A minibinder against a 4-hydroxybenzoyl-CoA thioesterase family active site

The surface that the binder covered ran along the exposed edge of a beta strand, across the face of a neighbouring helix, and out to loops on either side. Its middle was largely hydrophobic, and its rim was polar and charged. It belonged to our target, the active site of a protein of the 4-hydroxybenzoyl-CoA thioesterase family.

The target had this sequence: MDANATVVTPIRVRGYHLDGYGHVNNARYLEFLEEGRWDYFDRHPDLAEVVRRERLGFVVVNLNLDYRRPAVAGDDLEVVTSIAEIGTRRMRIRQRIRHAVSGRAVADADLTFLLMDFSTQRAVTIEGEVRDRLAALVVAS

The starting design, a minibinder of 78 residues, had this one: SDDGLRKRVTVTIEGAESDVPDAEGFRIAKVTLVLDIIDPRSTDDTILRSRTASVTVRLGEEMENFDAIVVALVNQVQ

Structure prediction before any mutation:
């Protein structure tokens, strides 16, 4: 039904991602997650248009990130991004970083967002057209 | 850096829902980051140690900087 509900964003680890121990620096994983969220919206332009038209924005209020396995230069990683659930005022996005070939988990993230009306700078109920489009993309676990 | 250890980063932003701006008309949020080192043997995610950092930011003009703010906080505690 929604073949695009899960977005897979490839990342190749480079030497400049590494710390002095030869592993990807903890902060770089946050940057990989960010790339995945940009790619997600790039692949859902209809959602992005509704959000823009209604002067809405997503504001993070919580991030939980578990580091499972280190990565090294030359690794091919995948950032897997999907919407996990939609509440009345909050939305949770699931992001998983894995090795592309083996599928082994590298990092697990869950982010909670509020939907903000930028004209009033207030959080709003997730409803109407924006809710309909988000609901169509939910991937229940 | 404790690369290779089991770790958890939790970020909470307080004040994002506030309706009361400061004296200059900005809403204030506090971004708190906790880095936990987790006992790798634990099924209950027992925390061996924690480090915390926080920063106060103005929403609106700086809301789009969330990821950069969190990166800076991670670098501060790791």
């Amino acid at each position: 039904m929604d073949a695009n509900a899960t977005v897979v964003t490839p990342i190749r680890v480079r030497g400049y991602h590494l710390d002095g121990y030869g592993h990807v620096n903890n902060a770089r994983y946050l940057e990989f997650l960010e790339e995945g969220r940009w790619d997600y919206f790039d692949r859902h332009p209809d959602l992005a248009e509704v959000v823009r038209r209604e002067r809405l924005g997503f504001v993070v209020v919580n991030l939980n990130l578990d580091y499972r396995r280190p990565a090294v230069a030359g690794d091919d990683l995948e950032v897997v991004t999907s919407i996990a659930e939609i509440g009345t005022r909050r939305m949770r996005i699931r992001q998983r970083i894995r090795h592309a070939v083996s599928g082994r988990a590298v990092a697990d993230a869950d982010l909670t967002f509020l939907l903000m009306d930028f004209s009033t700078q207030r959080a709003v109920t997730i409803e109407g057209e924006v809710r309909d489009r988000l609901a169509a993309l939910v991937v229940a676990s | 850096s404790d690369d290779g250890l089991r770790k958890r980063v939790t970020v909470t932003i307080e004040g994002a829902e506030s309706d009361v701006p400061d004296a200059e008309g900005f809403r204030i949020a506090k971004v708190t980051l906790v880095l936990d080192i987790i006992d790798p043997r634990s099924t209950d995610d027992t925390i061996l140690r924690s480090r915390t950092a926080s920063v106060t930011v103005r929403l609106g003009e700086e809301m789009e900087n969330f990821d950069a703010i969190v990166v800076a906080l991670v670098n501060q505690v790791q």

All the structures and binding effects described here were predicted by computation, and none was measured.

In the starting model, the binder's first strand lay alongside the target's edge strand, with binder K7, V9, V11 and I13 making backbone hydrogen bonds to target Y67, L65, L63 and V61, respectively. The binder's helix set M63 and F66 against the target strand, and V70, V71 and V74 around L30 of the target helix. Salt bridges lined the rim. At each step, a script made one or two mutations in the parent, meaning the best binder so far, and the variant was compared with that parent.

The first step combined S1->L, at the binder's amino terminus, with T12->W, in its first strand. The variant ranked about level with the parent. S1 had hydrogen-bonded to target D19, whereas leucine only grazed target Y21 and N26, and the tryptophan stayed as marginal to target V61 and N62 as the threonine had been. Neither larger side chain found a snug place, and neither was kept.

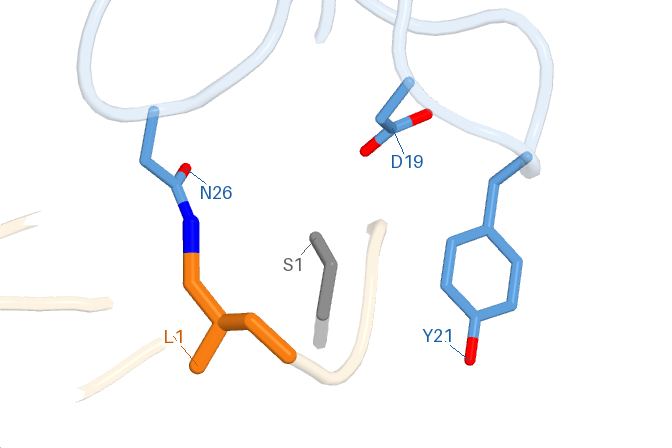
S1->L is shown near target D19, Y21 and N26, with the old side chain in gray, the new one in orange and target residues in blue. Each close-up shows one of several predicted models, with close polar atoms joined by dashes; the text counts only contacts that most of the models share.

Next came D3->L, in the binder's opening loop, and predicted affinity hardly moved. The aspartate had only brushed target H23, while the leucine rested against the ring of target Y21. A hydrophobic contact from a presumably mobile tail may have been worth little. The parent stayed.

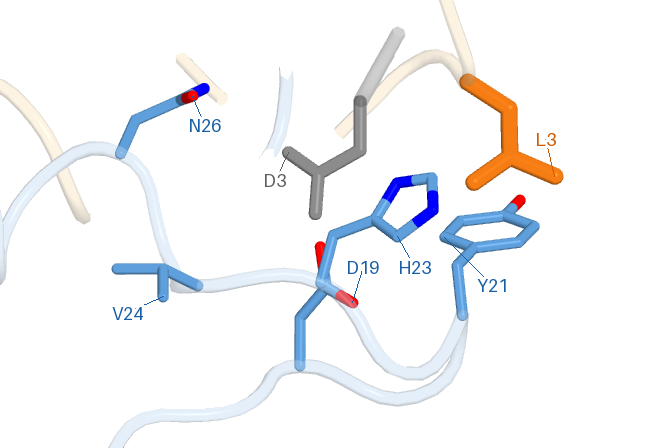
D3->L is shown with target D19, Y21, H23, V24 and N26.

The third step paired V11->L, in the first strand, with R27->V, in a loop. This design ranked lower and was dropped. Leucine preserved the backbone hydrogen bonds but lost valine's packing against target L63, as did binder F66. In the loop, valine gave up arginine's hydrogen bond to the backbone of target Q121 and its contact with target R122. Either mutation could have been responsible.

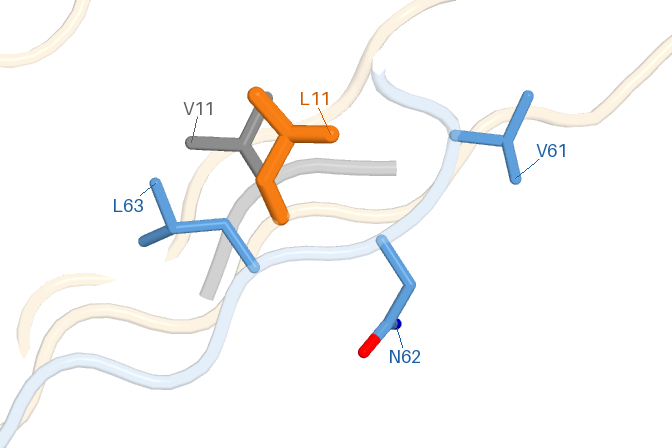
V11->L is shown beside target V61, N62 and L63.

With V11->F in the strand and M63->G in the helix, predicted affinity fell, and the pair was discarded. Phenylalanine reached target V60 and L63, but binder F66 left those same residues for target V59, suggesting that the rings competed for space. Glycine, meanwhile, removed methionine's contact with target V59, and it generally destabilizes helices. The two effects could not be separated.

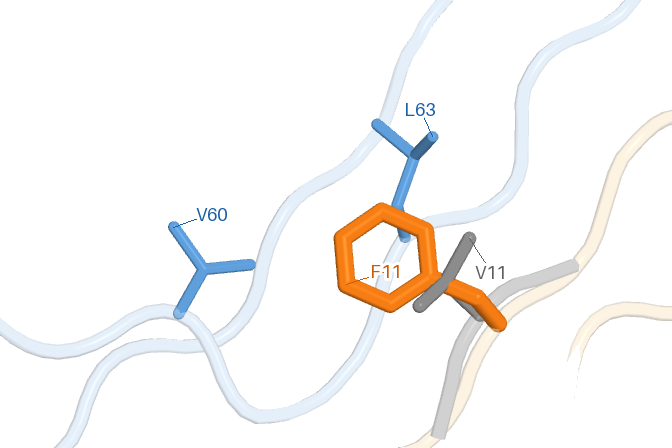
V11->F is shown with target V60 and L63.

The fifth step, E17->M in the loop after the first strand, was inferior by the score. Glutamate had done two jobs, forming a salt bridge with target R90 and lying against target L114. Methionine held no lasting contact, and binder I13 and F66 also lost some packing. The charge probably anchored this loop, and the glutamate was retained.

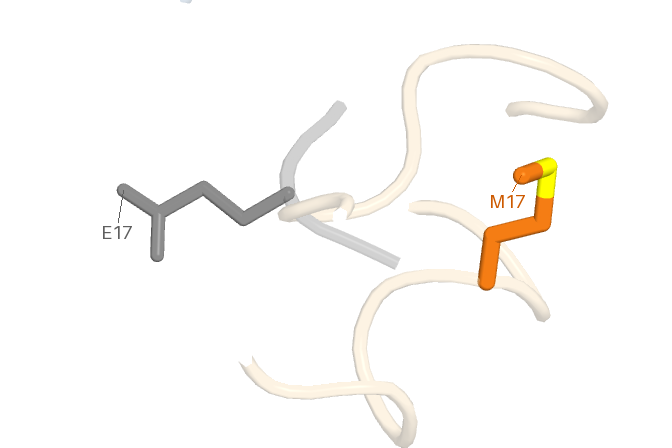
E17->M is shown with the old binder superimposed on the new pose and no target residue near enough to draw.

V34->T, in the binder's second strand, left the ranking essentially unchanged. Neither residue engaged the target in a sustained way. Threonine has nearly the shape of valine and also suits a strand, which may explain why it was tolerated. It was not carried forward.

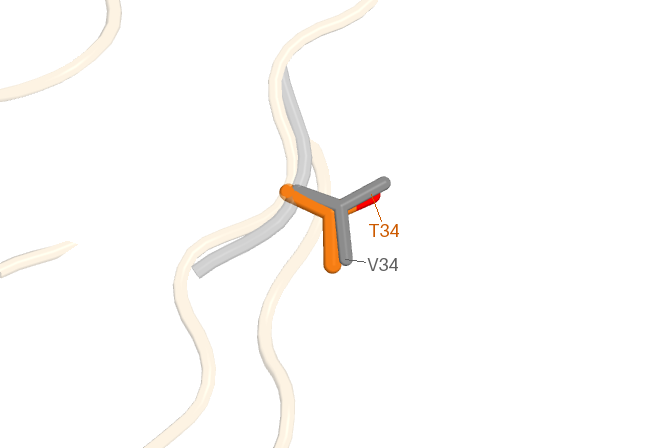
V34->T is shown with no target residue within drawing range.

The seventh step altered two binder loops, with D3->E and D19->L. Predicted affinity stayed about the same, and so the parent stood. Glutamate reached target Y21 and hydrogen-bonded to target H23, but also brought its negative charge near the target's own D19. The leucine gave up a salt bridge with target R122, while nearby binder P21 settled against target Q121. Gains and losses may have cancelled.

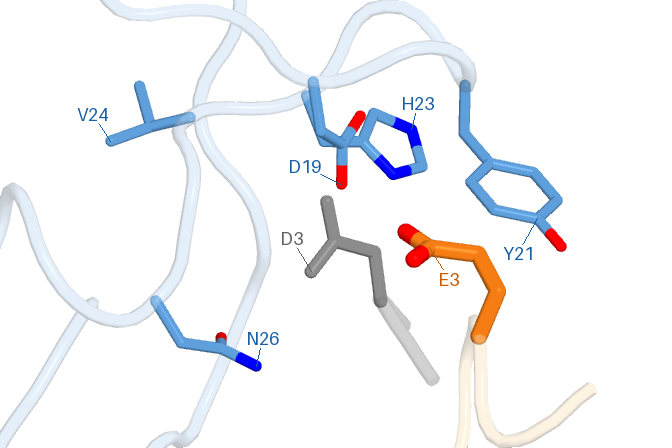
D3->E is shown among target D19, Y21, H23, V24 and N26.

Then came R8->M, in the first strand, which ranked worse and was set aside. Arginine had lain across target N64 and D66, forming a salt bridge with the latter. Methionine kept only the contact with N64. Although binder M63 gained packing elsewhere, the result suggested that a long side chain alone was insufficient here, and that the positive charge mattered.

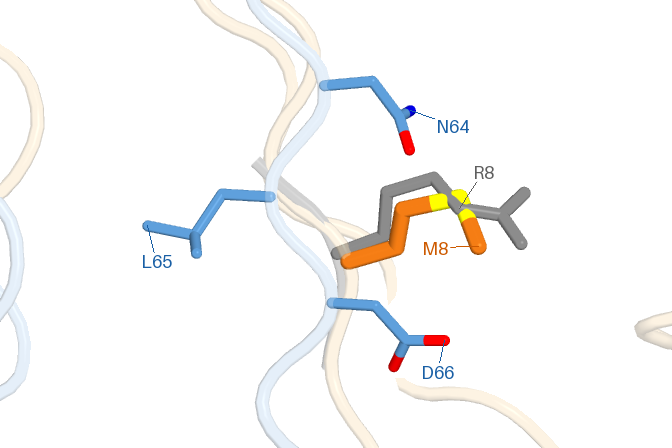
R8->M is shown opposite target N64, L65 and D66.

The ninth step put I13->K in the strand and F66->L in the helix. Predicted affinity dropped, and neither was kept. Lysine preserved the backbone pairing with target V61 but lost isoleucine's contact with target V60. Leucine still met V60 but no longer reached target L63. Both mutations thinned the cover over one hydrophobic patch, and lysine brought a charge beside it, so either might have contributed.

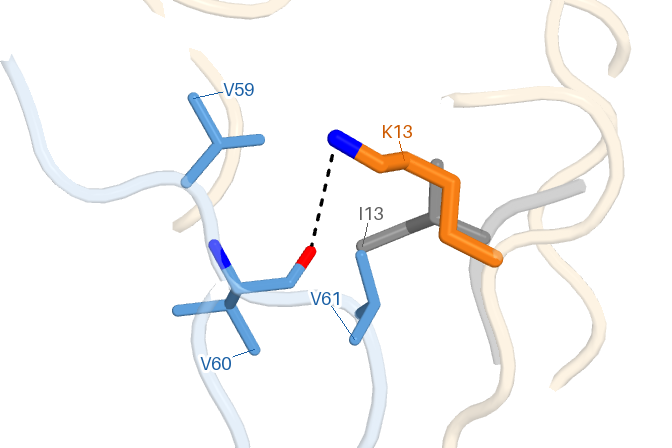
I13->K is shown with target V59, V60 and V61.

Two helix mutations, D67->Y and V74->I, together ranked on a par with the parent, which remained in place. Aspartate had been in a mixed environment, attracted to target R37 but close to the like charge of target E34. Tyrosine exchanged that for packing against target L30 and E31 and a hydrogen bond to E31. Isoleucine kept valine's contact with target A27 but lost N26 and L30. It looked like an even trade.

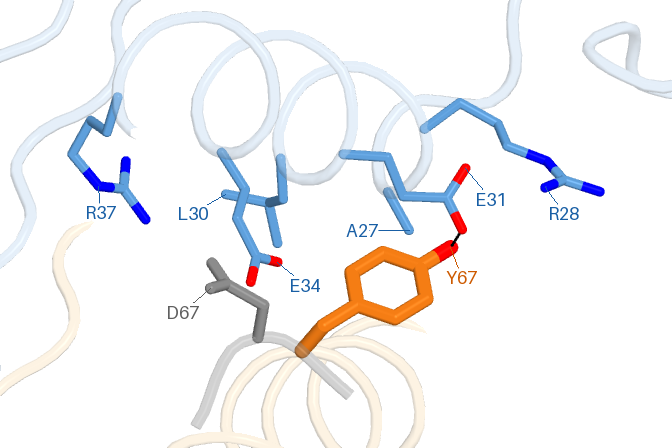
D67->Y is shown facing target residues that include L30, E31, E34 and R37.

At the eleventh step, T43->P made no appreciable difference to predicted affinity and was not adopted. Proline can stiffen a loop, but this loop position had no stable contact with the target before or after, so any stiffening probably had little bearing on the interface.

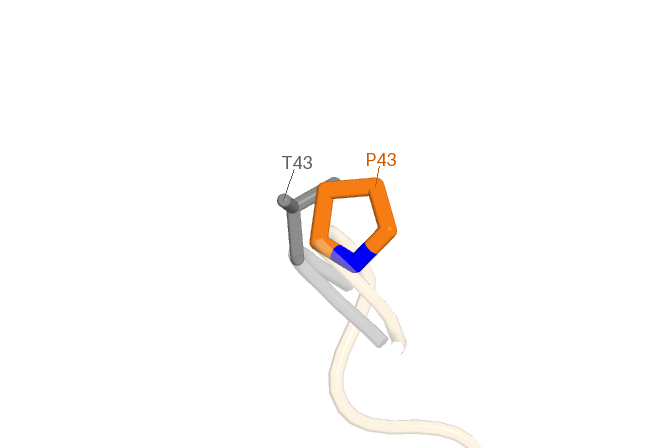
T43->P is shown with no target residue close enough to appear.

The twelfth step introduced A16->M and D19->W in the loop beyond the first strand. The variant ranked below the parent and was dropped. Methionine lay against target V59 and V61, where alanine had made only glancing contacts. Tryptophan, however, lost the salt bridge with target R122 and merely skimmed the surface. That bridge had also vanished in the seventh step with no net penalty, so the added bulk may have been part of the trouble.

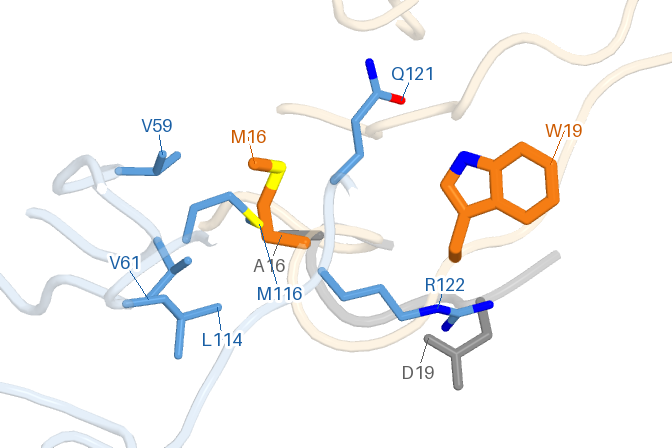
A16->M and D19->W are shown with target V59, V61, L114, M116, Q121 and R122.

The thirteenth step combined D3->S, in the opening loop, with V11->A, in the first strand. Predicted affinity rose, and this design became the parent. Where aspartate had scarcely reached target H23, serine hydrogen-bonded to target D19 and H23 and nestled against Y21. A small neutral hydroxyl plausibly suited that acidic neighbourhood better than a carboxylate. Alanine kept the backbone hydrogen bonds while giving up packing against target L63, and binder T12 gained a hydrogen bond to target N62. This comparison alone could not divide the credit.

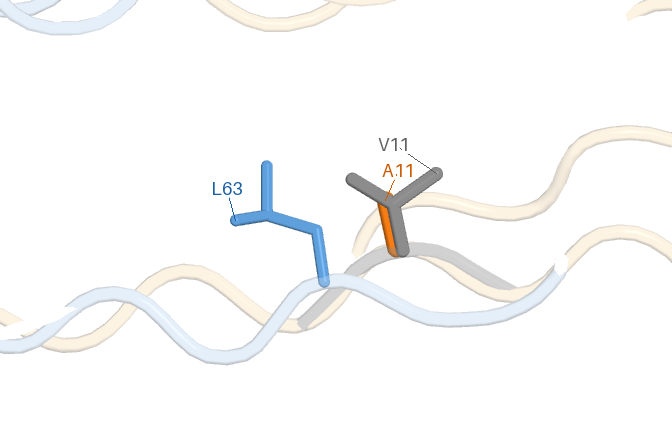
V11->A is shown next to target L63.

On that parent, I13->V in the strand and V70->A in the helix ranked higher, and both were carried forward. Valine kept isoleucine's backbone pairing and packing with target V61, while alanine largely withdrew from target L30. Elsewhere, binder V9 gained contact with target L65, and binder V71 with target E31, although binder T10 lost its hydrogen bond to target N64. The mutated residues' own contacts did not explain the gain. Perhaps smaller side chains let their neighbours settle closer.

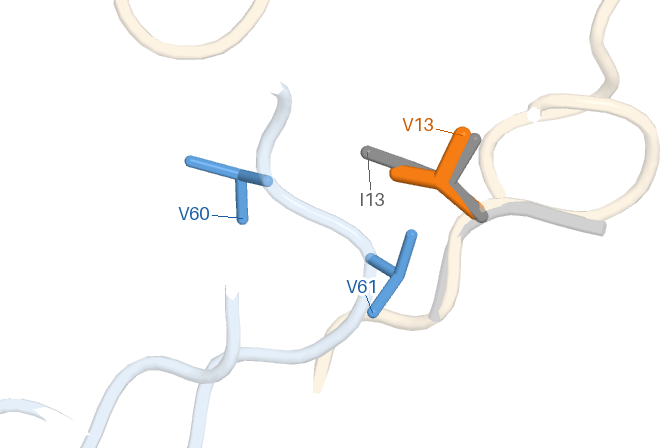
I13->V is shown alongside target V60 and V61.

E62->V, near the start of the binder's helix, was superior by the score and gave the next parent. Glutamate had only grazed target F118, and valine did little more at target V59 and V60. Next door, however, binder M63 gained packing against target M116 and F118, and binder E17 added a salt bridge with target R89. Removing a charge beside a hydrophobic patch may have helped this end of the binder to seat itself, even though binder V9 and T12 lost their recently gained contacts.

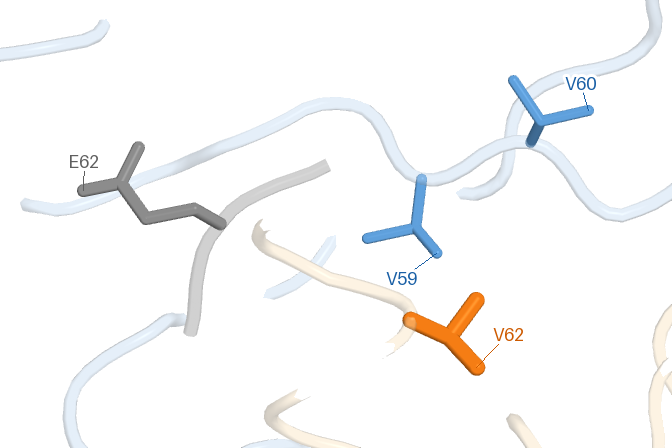
E62->V is shown near target V59 and V60, with the old binder superimposed on the new pose.

The sixteenth step joined A11->V, in the strand, to G60->R, in the helix. The ranking held about steady, and the parent was retained. By now the alanine itself reached target L63, so valine offered little new packing, though a backbone hydrogen bond to target N62 returned. Arginine leaned on target Q121, which glycine had hardly touched, with no evident benefit.

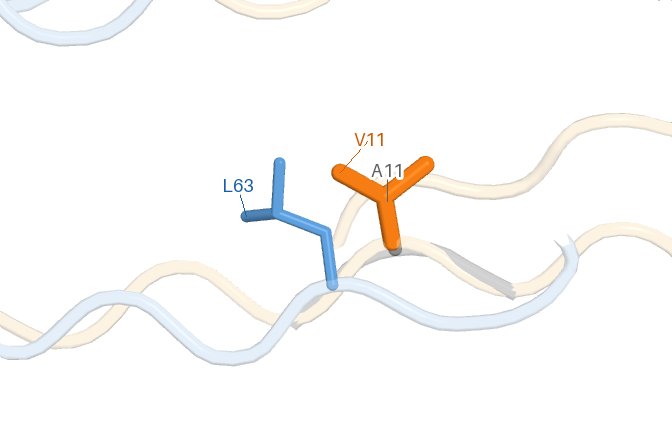
A11->V is shown against target L63.

The loop mutations A23->D and R27->V left predicted affinity much where it was, and were not kept. Binder position 23 made no lasting target contact in either form. Replacing arginine removed its hydrogen bond to the backbone of target Q121, but also took a positive charge away from target R122, and these may have offset each other. The result hinted that V11->L had been the costly half of the third step, though the parents differed.

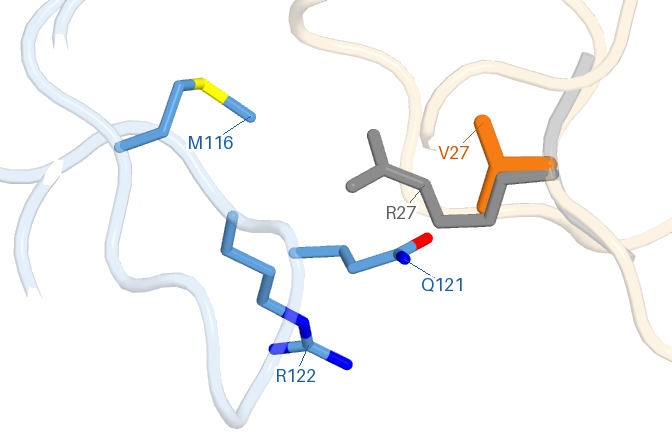
R27->V is shown with target M116, Q121 and R122.

Tried alone, A11->V ranked about the same as the parent, so alanine stayed. Both residues paired with the backbone of target L63 and packed against it. Valine restored the hydrogen bond to target N62, while binder E17 lost its bridge to target R89. The near equivalence pointed to D3->S as the likelier source of the gain in the thirteenth step, although the surrounding sequence had since changed.

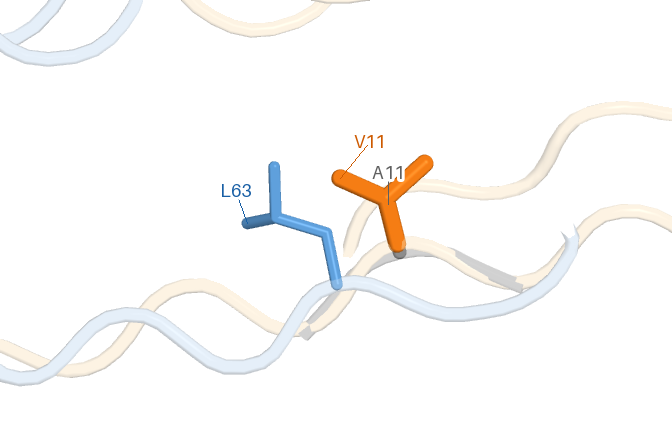
The single mutation A11->V is shown beside target L63.

G60->R, on its own in the helix, brought no clear change in predicted affinity and was not adopted. Where glycine had just brushed target Q121, arginine lay against it and hydrogen-bonded to the backbone of target F118. Such contacts at the rim may only have repaid the cost of ordering a long side chain and displacing water.

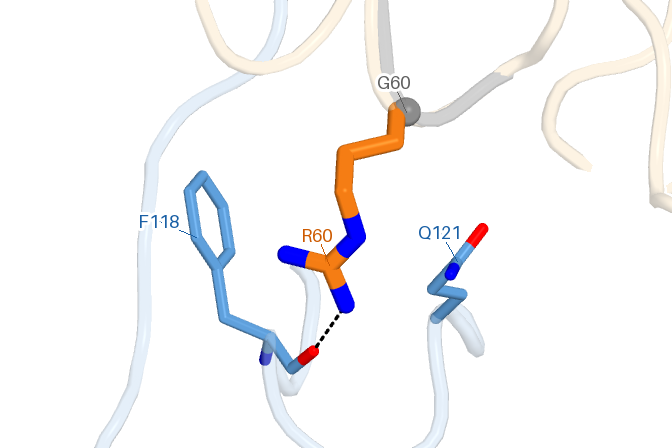
G60->R is shown with target F118 and Q121.

The best design overall was therefore the one from the fifteenth step, carrying D3->S, V11->A, I13->V, E62->V and V70->A. It ranked far better than the start, and its interface was predicted with confidence.

Its sequence was: SDSGLRKRVTATVEGAESDVPDAEGFRIAKVTLVLDIIDPRSTDDTILRSRTASVTVRLGEVMENFDAIAVALVNQVQ

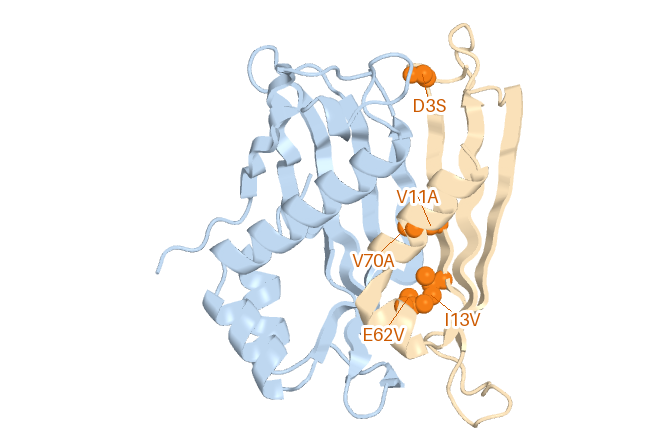
The whole final complex is shown with the target in pale blue, the binder in pale orange and the side chains that differ from the start as orange spheres.

So what did this target want from a binder? The predictions favored a strand paired with the target's edge through binder positions 7, 9, 11 and 13, with compact hydrophobic side chains at the last three. Alanine and valine served about equally at 11, and valine sat well at 13 in company with alanine at 70. On the binder's helix, the favored design had valine in place of glutamate at 62, the large hydrophobic M63 and F66 over target V59, V60 and L63, and valines at 71 and 74 against target L30.

Around that centre, the predictions favored matched polar groups: arginine at binder position 8 for target D66, glutamate at 17 for target R89 and R90, and probably a small hydroxyl at 3 for target D19 and H23. The clearest thing to avoid was exchanging either of those charges for a neutral side chain such as methionine. On the weaker evidence of paired mutations, the predictions also disfavored residues larger than valine at binder position 11, lysine at 13, smaller residues at 63 and 66, and bulk at 16 and 19 together. Extra contacts from larger side chains at the rim brought no clear rise in predicted affinity.